Student: The target is a DUF2917 domain-containing protein from Roseateles.

Target sequence: MDSTITRTEITALPGSQRQQLELPASAASQLLKLRPGQRLLVQVSQGCLWLTRDGHLDDIFLPRGAQLQLQQAGNYRLGAFGPADAAVITSAL

Starting nanobody, numbered sequentially along the chain: QVQLVESGGGLVQAGGSLRLSCAASGFIGNRYVTWWYRQAPGKEREWVAAIFVPNGQTWYADSVKGRFTISRDNAKNTVYLQMNSLKPEDTAVYYCNVTIIRGPFDQDNYWGQGTQVTVSA

Backbone model:
């Protein structure tokens, strides 16, 4: 019941598992916490990703097909940018 | 208010080219993205190209990379989509969209009415 639906916080998963995160255009941003020592590959599979890191000023916009490696611990907020829903695939590195 | 007018659609044979235009009027500020979307009959609307206005960065869907080029005329507030090597599967209504950034995760979207592109075999 609580696996994916109401979750507003996504913890980076251990190992090599790929996880899909849905980012509806009508929804609030979702929180992704990255612990010290964790590295995460984020690949945009649909739409355009709007990504911020708490305590940092720059917004990042990544379209479908782009990817970003997260290497710094912290709280990241992910949402859809543009008129369409977005989706990302996250992979532990 | 923001108004978007697409033009340049039509009928073209496979292998041919078309150039679509999206002319924007009204106040849109200085941080926005212009998108080209398309929708074929019976299919979901899909993104094909985008340009981020402040820095001119462009993005393309894999299905059109190398064939389509998005560009902007700074003087006319108009965005173009040059479509080369057209295929029958490119047949669709093409829409432009402007996404205006209002604040953190806060945006407004405006759509044009669309222009038909038909690619015959």

Tutor: The structures, and whether each edit helps or hurts binding, are computed predictions that no measurement has confirmed.

Student: The first trial is G103N, in the binder's CDR3, where the glycine only grazes the target's W50. What happens?

Tutor: Predicted affinity is much lower, and the variant has no reliable pose. The loop may accommodate asparagine poorly here, though so faint a contact explains little.

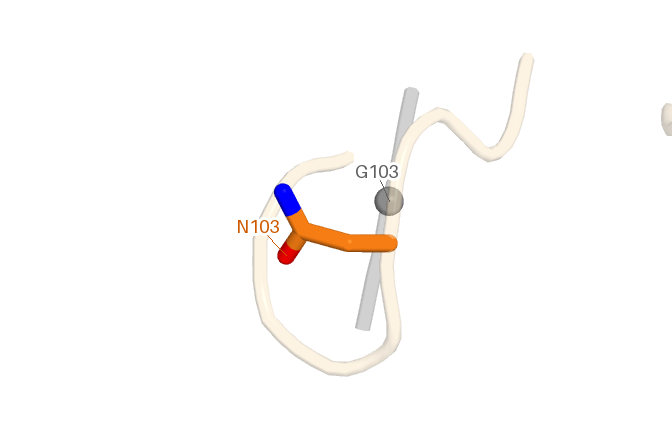
G103N, with no target residue near enough to draw; close-ups show the old side chain in gray, the new in orange and target residues in blue. Only one of the repeated predictions is pictured each time, with dashes for its possible hydrogen bonds; a bond that most other predictions lack is treated as absent in the text.

Student: Next door, P104 also just brushes the target's W50. How does P104G fare?

Tutor: It is a large predicted loss, again without a dependable pose. Glycine may loosen the loop while offering no side chain to compensate. We keep the starting design.

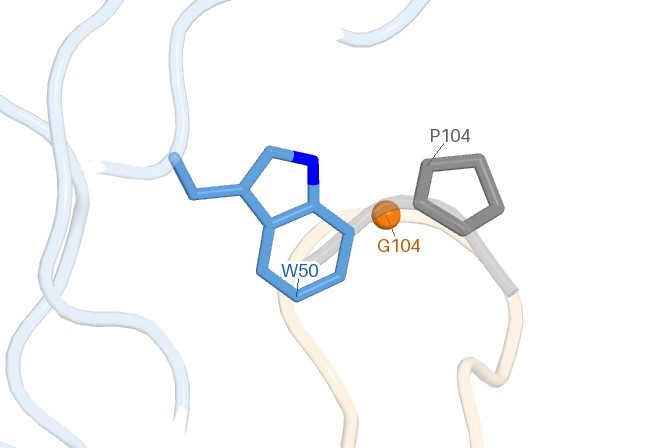
P104G beside the target's W50.

Student: What about F105H? This CDR3 phenylalanine lies against the target's S29, W50, T52, R77, L78 and G79.

Tutor: That edit is expected to enhance affinity. H105 keeps those contacts except G79, and adds hydrogen bonds to T52 and the backbone of R77. The site probably suits a flat ring that can also pair with polar groups. This becomes the best design so far.

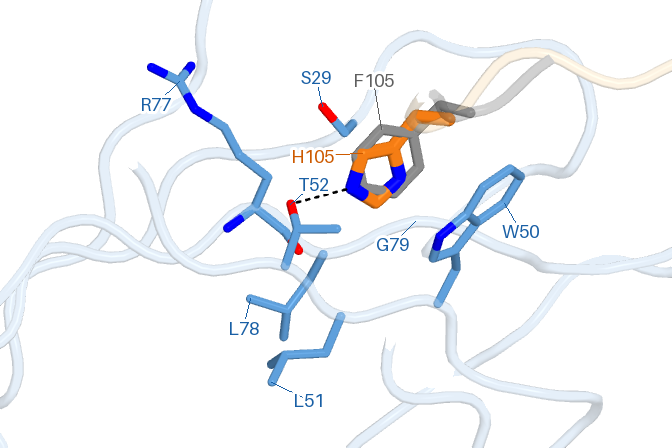
F105H among the target's S29, W50, L51, T52, R77, L78 and G79.

Student: With H105 in place, the next trial is I101Y/Q107L, both in CDR3. I101 rests on the target's W50 and F81, while Q107 touches W50 and G82 and hydrogen-bonds to the G82 backbone.

Tutor: The calculation strongly disfavors the pair and yields no trustworthy pose. Tyrosine may crowd the target's rings, and leucine's side chain cannot hydrogen-bond, but either edit could be responsible.

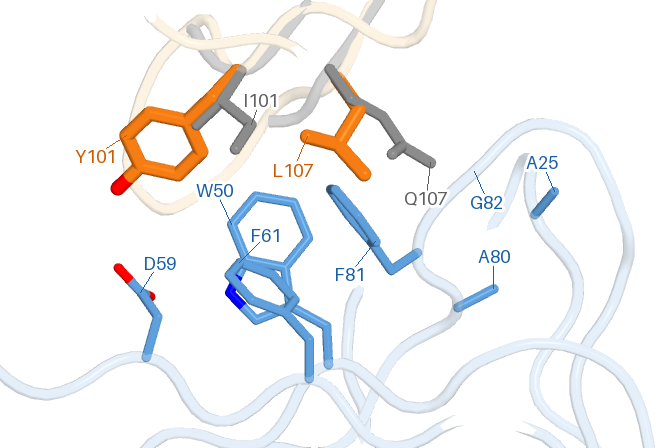
I101Y/Q107L laid onto the earlier design's pose, near the target's W50, D59, F61, F81 and G82.

Student: And R31Y/Q107I? R31, in CDR1, forms a salt bridge with the target's D59, and Q107 has that bond to G82.

Tutor: Together they are expected to reduce affinity sharply. The binding arrangement is uncertain. Tyrosine lacks arginine's charge and isoleucine lacks glutamine's amide, so two polar links are plausibly lost, in shares we cannot separate.

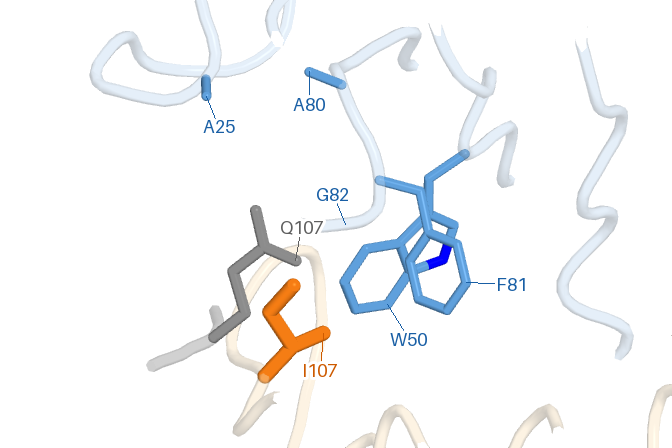
Q107I near the target's A25, W50, A80, F81 and G82.

Student: D106, in CDR3, hardly meets the target's W50. Does D106E matter?

Tutor: Predicted affinity is essentially unchanged. E106 is just as marginal, and lengthening an acid with so little contact probably alters little. The best design so far still carries only F105H.

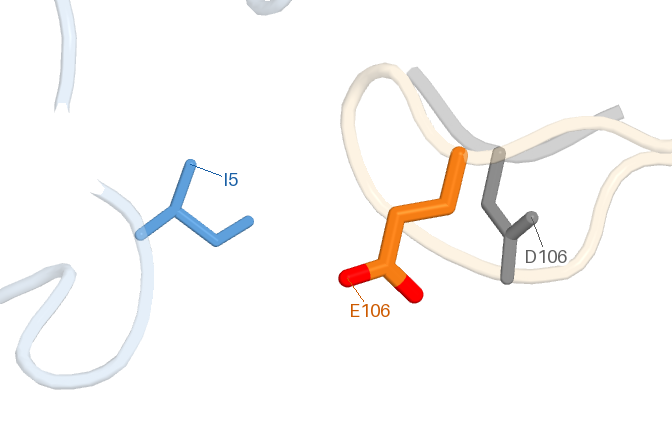
D106E with the target's I5.

Student: Then comes W59R/G103P. The binder's W59, in CDR2, sits against the target's P63, and G103 skims W50.

Tutor: A large predicted loss follows, with no pose to rely on. Arginine gives up a ring well suited to lying against proline, while proline at 103 restricts the loop's backbone. Either or both might account for it.

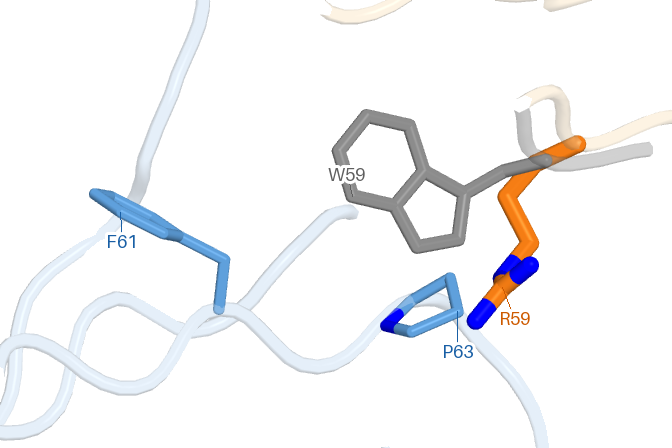
W59R near the target's F61 and P63.

Student: How about I101F, on its own? The isoleucine contacts the target's W50 and F81.

Tutor: It is disfavored by the calculation. F101 keeps both partners and also reaches F61, so the contacts alone don't explain the loss. Perhaps a rigid ring fits among these aromatics less comfortably than a branched chain. Touching more of the target is no guarantee of a predicted gain.

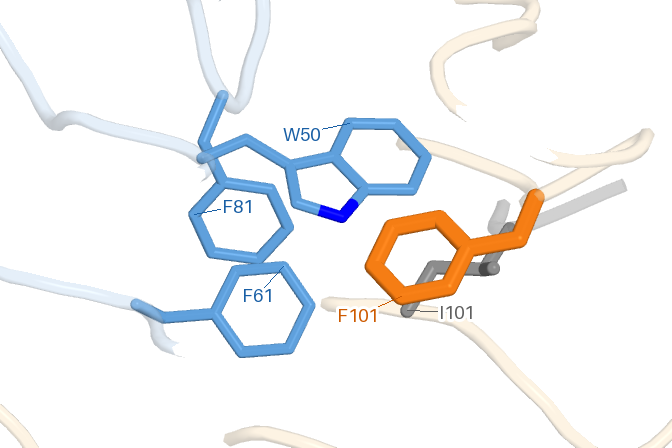
I101F amid the target's W50, F61 and F81.

Student: And I101S, replacing the same isoleucine between the target's W50 and F81?

Tutor: Predicted affinity is lower here too. S101 still touches W50 but loses F81. With both a larger ring and a small polar group disfavored, this spot seems to prefer a medium-sized hydrophobic side chain. I101 stays.

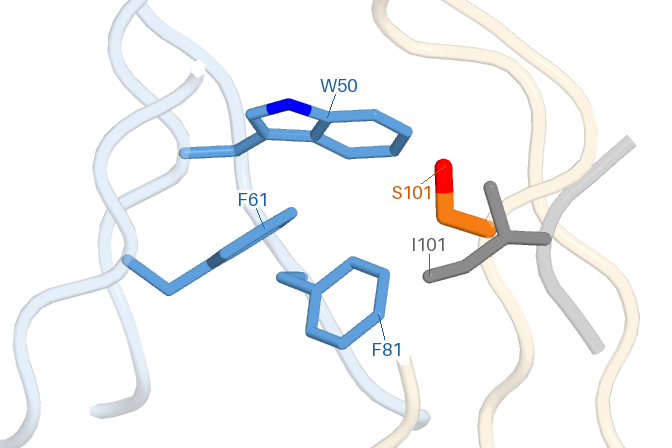
I101S with the target's W50, F61 and F81.

Student: Next is V33Y/N109Y. V33, in CDR1, leans on the target's F81, and N109, in CDR3, on P83.

Tutor: The calculation disfavors this heavily and settles on no convincing pose. Both edits put a large ring where a compact residue already meets the target, so crowding is plausible at either site.

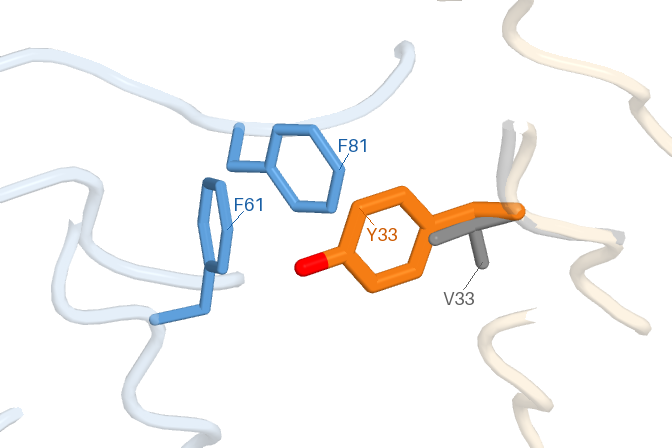
V33Y laid onto the earlier design's pose, beside the target's F61 and F81.

Student: What of P104K/D106K? Both original CDR3 residues make only glancing contact with the target's W50.

Tutor: This is a predicted gain. K104 forms a salt bridge with the target's D59 and a hydrogen bond to the backbone of L57. K106 still only grazes W50, and elsewhere the binder's W59 picks up the target's F61. Added positive charge probably suits the acidic target loop holding D58 and D59. K104 has the visible new bonds, but neither edit appears alone, so the credit belongs to the pair. Both join H105 in the best design so far.

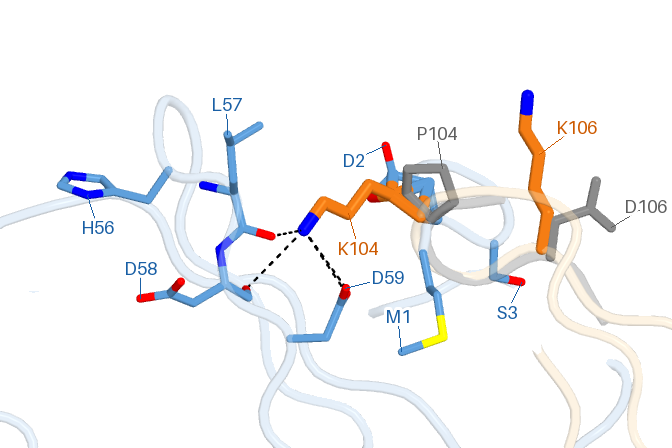
P104K/D106K with the target's M1, D2, S3, H56, L57, D58 and D59.

Student: On that background, what does G103A do? The glycine still has just its faint touch on the target's W50.

Tutor: The calculation finds no real difference. A103 makes the same light contact. A methyl group apparently fits, so glycine is not indispensable in this version of the loop, but the edit is not carried forward.

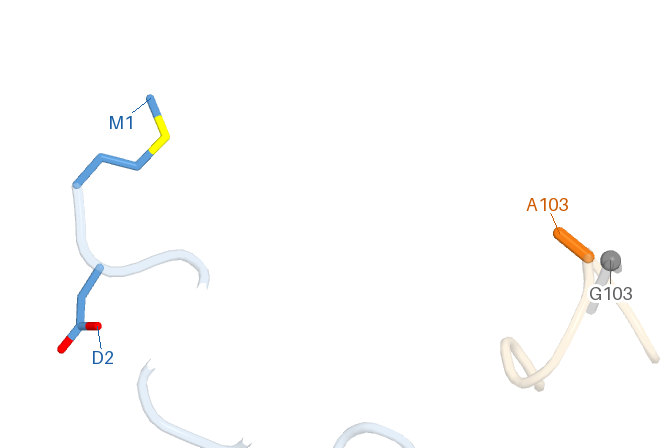
G103A near the target's M1 and D2.

Student: Now H105S. The histidine nestles against the target's S29, W50, T52, R77 and L78, with hydrogen bonds to T52 and the R77 backbone.

Tutor: Predicted affinity falls steeply, and no credible pose emerges. Serine can hydrogen-bond but is probably too short to fill the site. Since phenylalanine also sits well enough here to give a pose, the ring looks like the foundation, with histidine's polar bonds a bonus.

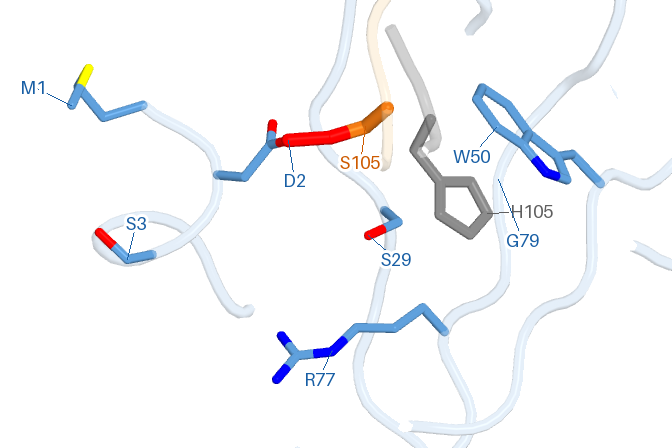
H105S with the target's S29, W50, R77 and G79, and M1, D2 and S3.

Student: P54, in CDR2, has no consistent contact with the target. What is the result of P54K?

Tutor: Predicted affinity is higher. K54 makes no lasting contact either, so the contacts offer no explanation. A longer-range charge effect or a change in CDR2's shape is possible, but speculative. K54 is added to the best design so far.

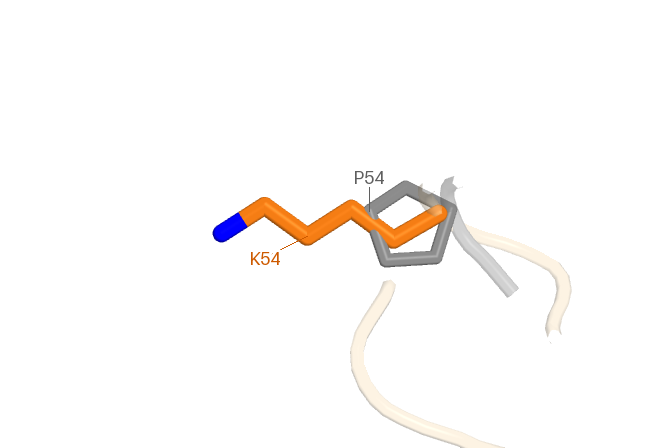
P54K, with no target residue close enough to be drawn.

Student: And V33T/K106R? The valine touches the target's F81, and the lysine is at the fringe of W50.

Tutor: Predicted affinity stays about level. T33 still meets F81, and R106 remains peripheral. Threonine keeps valine's branched shape and arginine keeps lysine's charge, which probably explains the tolerance. Neither is retained.

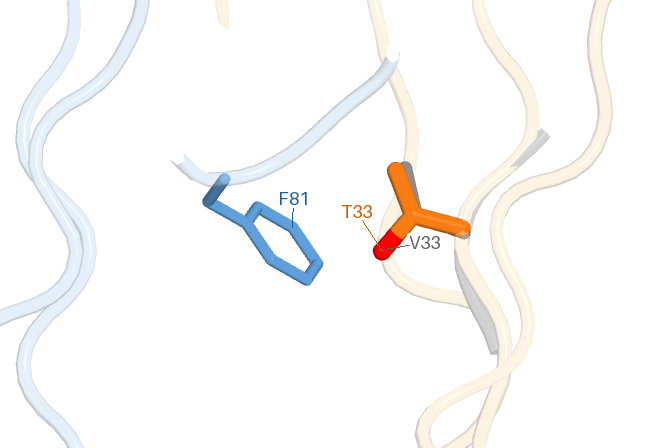
V33T against the target's F81.

Student: What about H105S/Q107F? H105 holds its site by the target's W50, T52 and R77, and Q107 lies on W50 while bonding to the G82 backbone.

Tutor: The pair is expected to reduce affinity greatly, and its pose cannot be established. H105S already gives a large predicted loss alone, so we learn only that F107 does not rescue it.

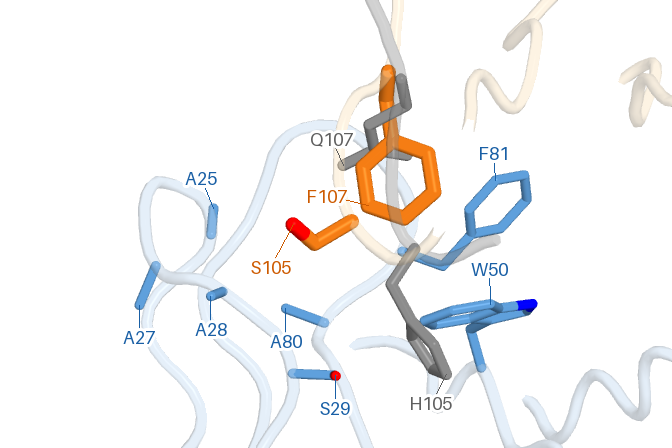
H105S/Q107F near the target's A25, A27, A28, S29, W50, A80 and F81.

Student: How does W35L turn out? This CDR1 tryptophan spans the target's C48, F81, G82 and P83.

Tutor: It brings a large predicted loss. L35 has no stable contact with the target. The binder's F52 also loses the target's F81, and the binder's W59 loses C48 and F61. The broad indole probably both covers this patch and helps seat the neighboring aromatics, which leucine seems too small to do.

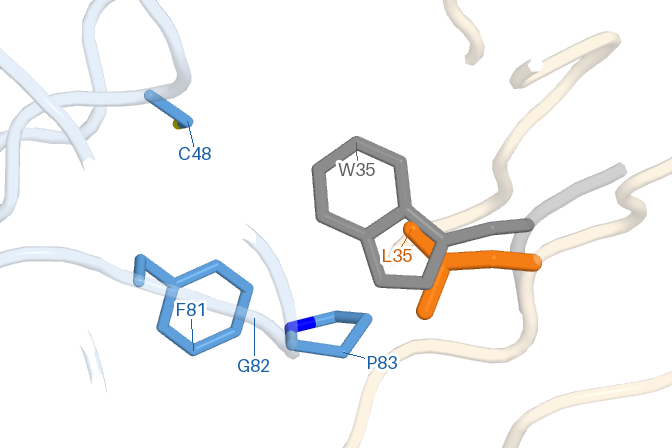
W35L facing the target's C48, F81, G82 and P83.

Student: Which design comes out best overall?

Tutor: The one carrying P54K/P104K/F105H/D106K. Its predicted affinity is far higher than the starting design's, and its interface is modelled with confidence.

Final sequence: QVQLVESGGGLVQAGGSLRLSCAASGFIGNRYVTWWYRQAPGKEREWVAAIFVKNGQTWYADSVKGRFTISRDNAKNTVYLQMNSLKPEDTAVYYCNVTIIRGKHKQDNYWGQGTQVTVSA

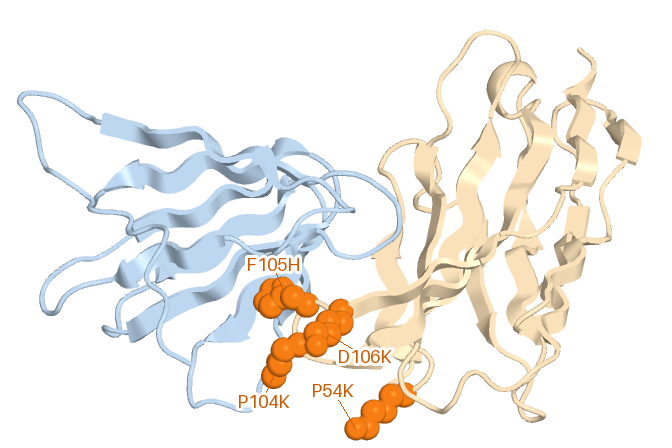
The whole final complex, with the target pale blue, the binder pale orange and side chains that differ from the start as orange spheres.

Student: So what does this target want from a binder?

Tutor: The predictions favor close, largely hydrophobic coverage of the target's C48, W50, F61, P63 and the F81 to P83 loop. On the binder, that means a broad aromatic at 35, flanked by F52 and W59, a medium-sized hydrophobic residue such as isoleucine at 101, and a compact branched one at 33. The binder's T99 meets F81 and G82, while Y37, N97, N109 and W111 surround P83, though none of these is tested alone.

They also favor polar groups with specific partners. Binder position 105 does best with histidine, whose ring fills the site by the target's W50 while bonding to T52 and the R77 backbone. The binder's R31 and K104 both pair with the target's D59, and Q107 bonds to the G82 backbone. Every variant replacing Q107 is disfavored, but each carries a second edit. Lysines are favored at 104 and 106 as a pair, and at 54 for unclear reasons.

The calculations argue against shrinking binder residues 35, 101 or 105, and against phenylalanine at 101, asparagine at 103 or glycine at 104. Tyrosines at 33 and 109 together are also best avoided. Even positions that scarcely touch the target can shift predicted affinity a great deal.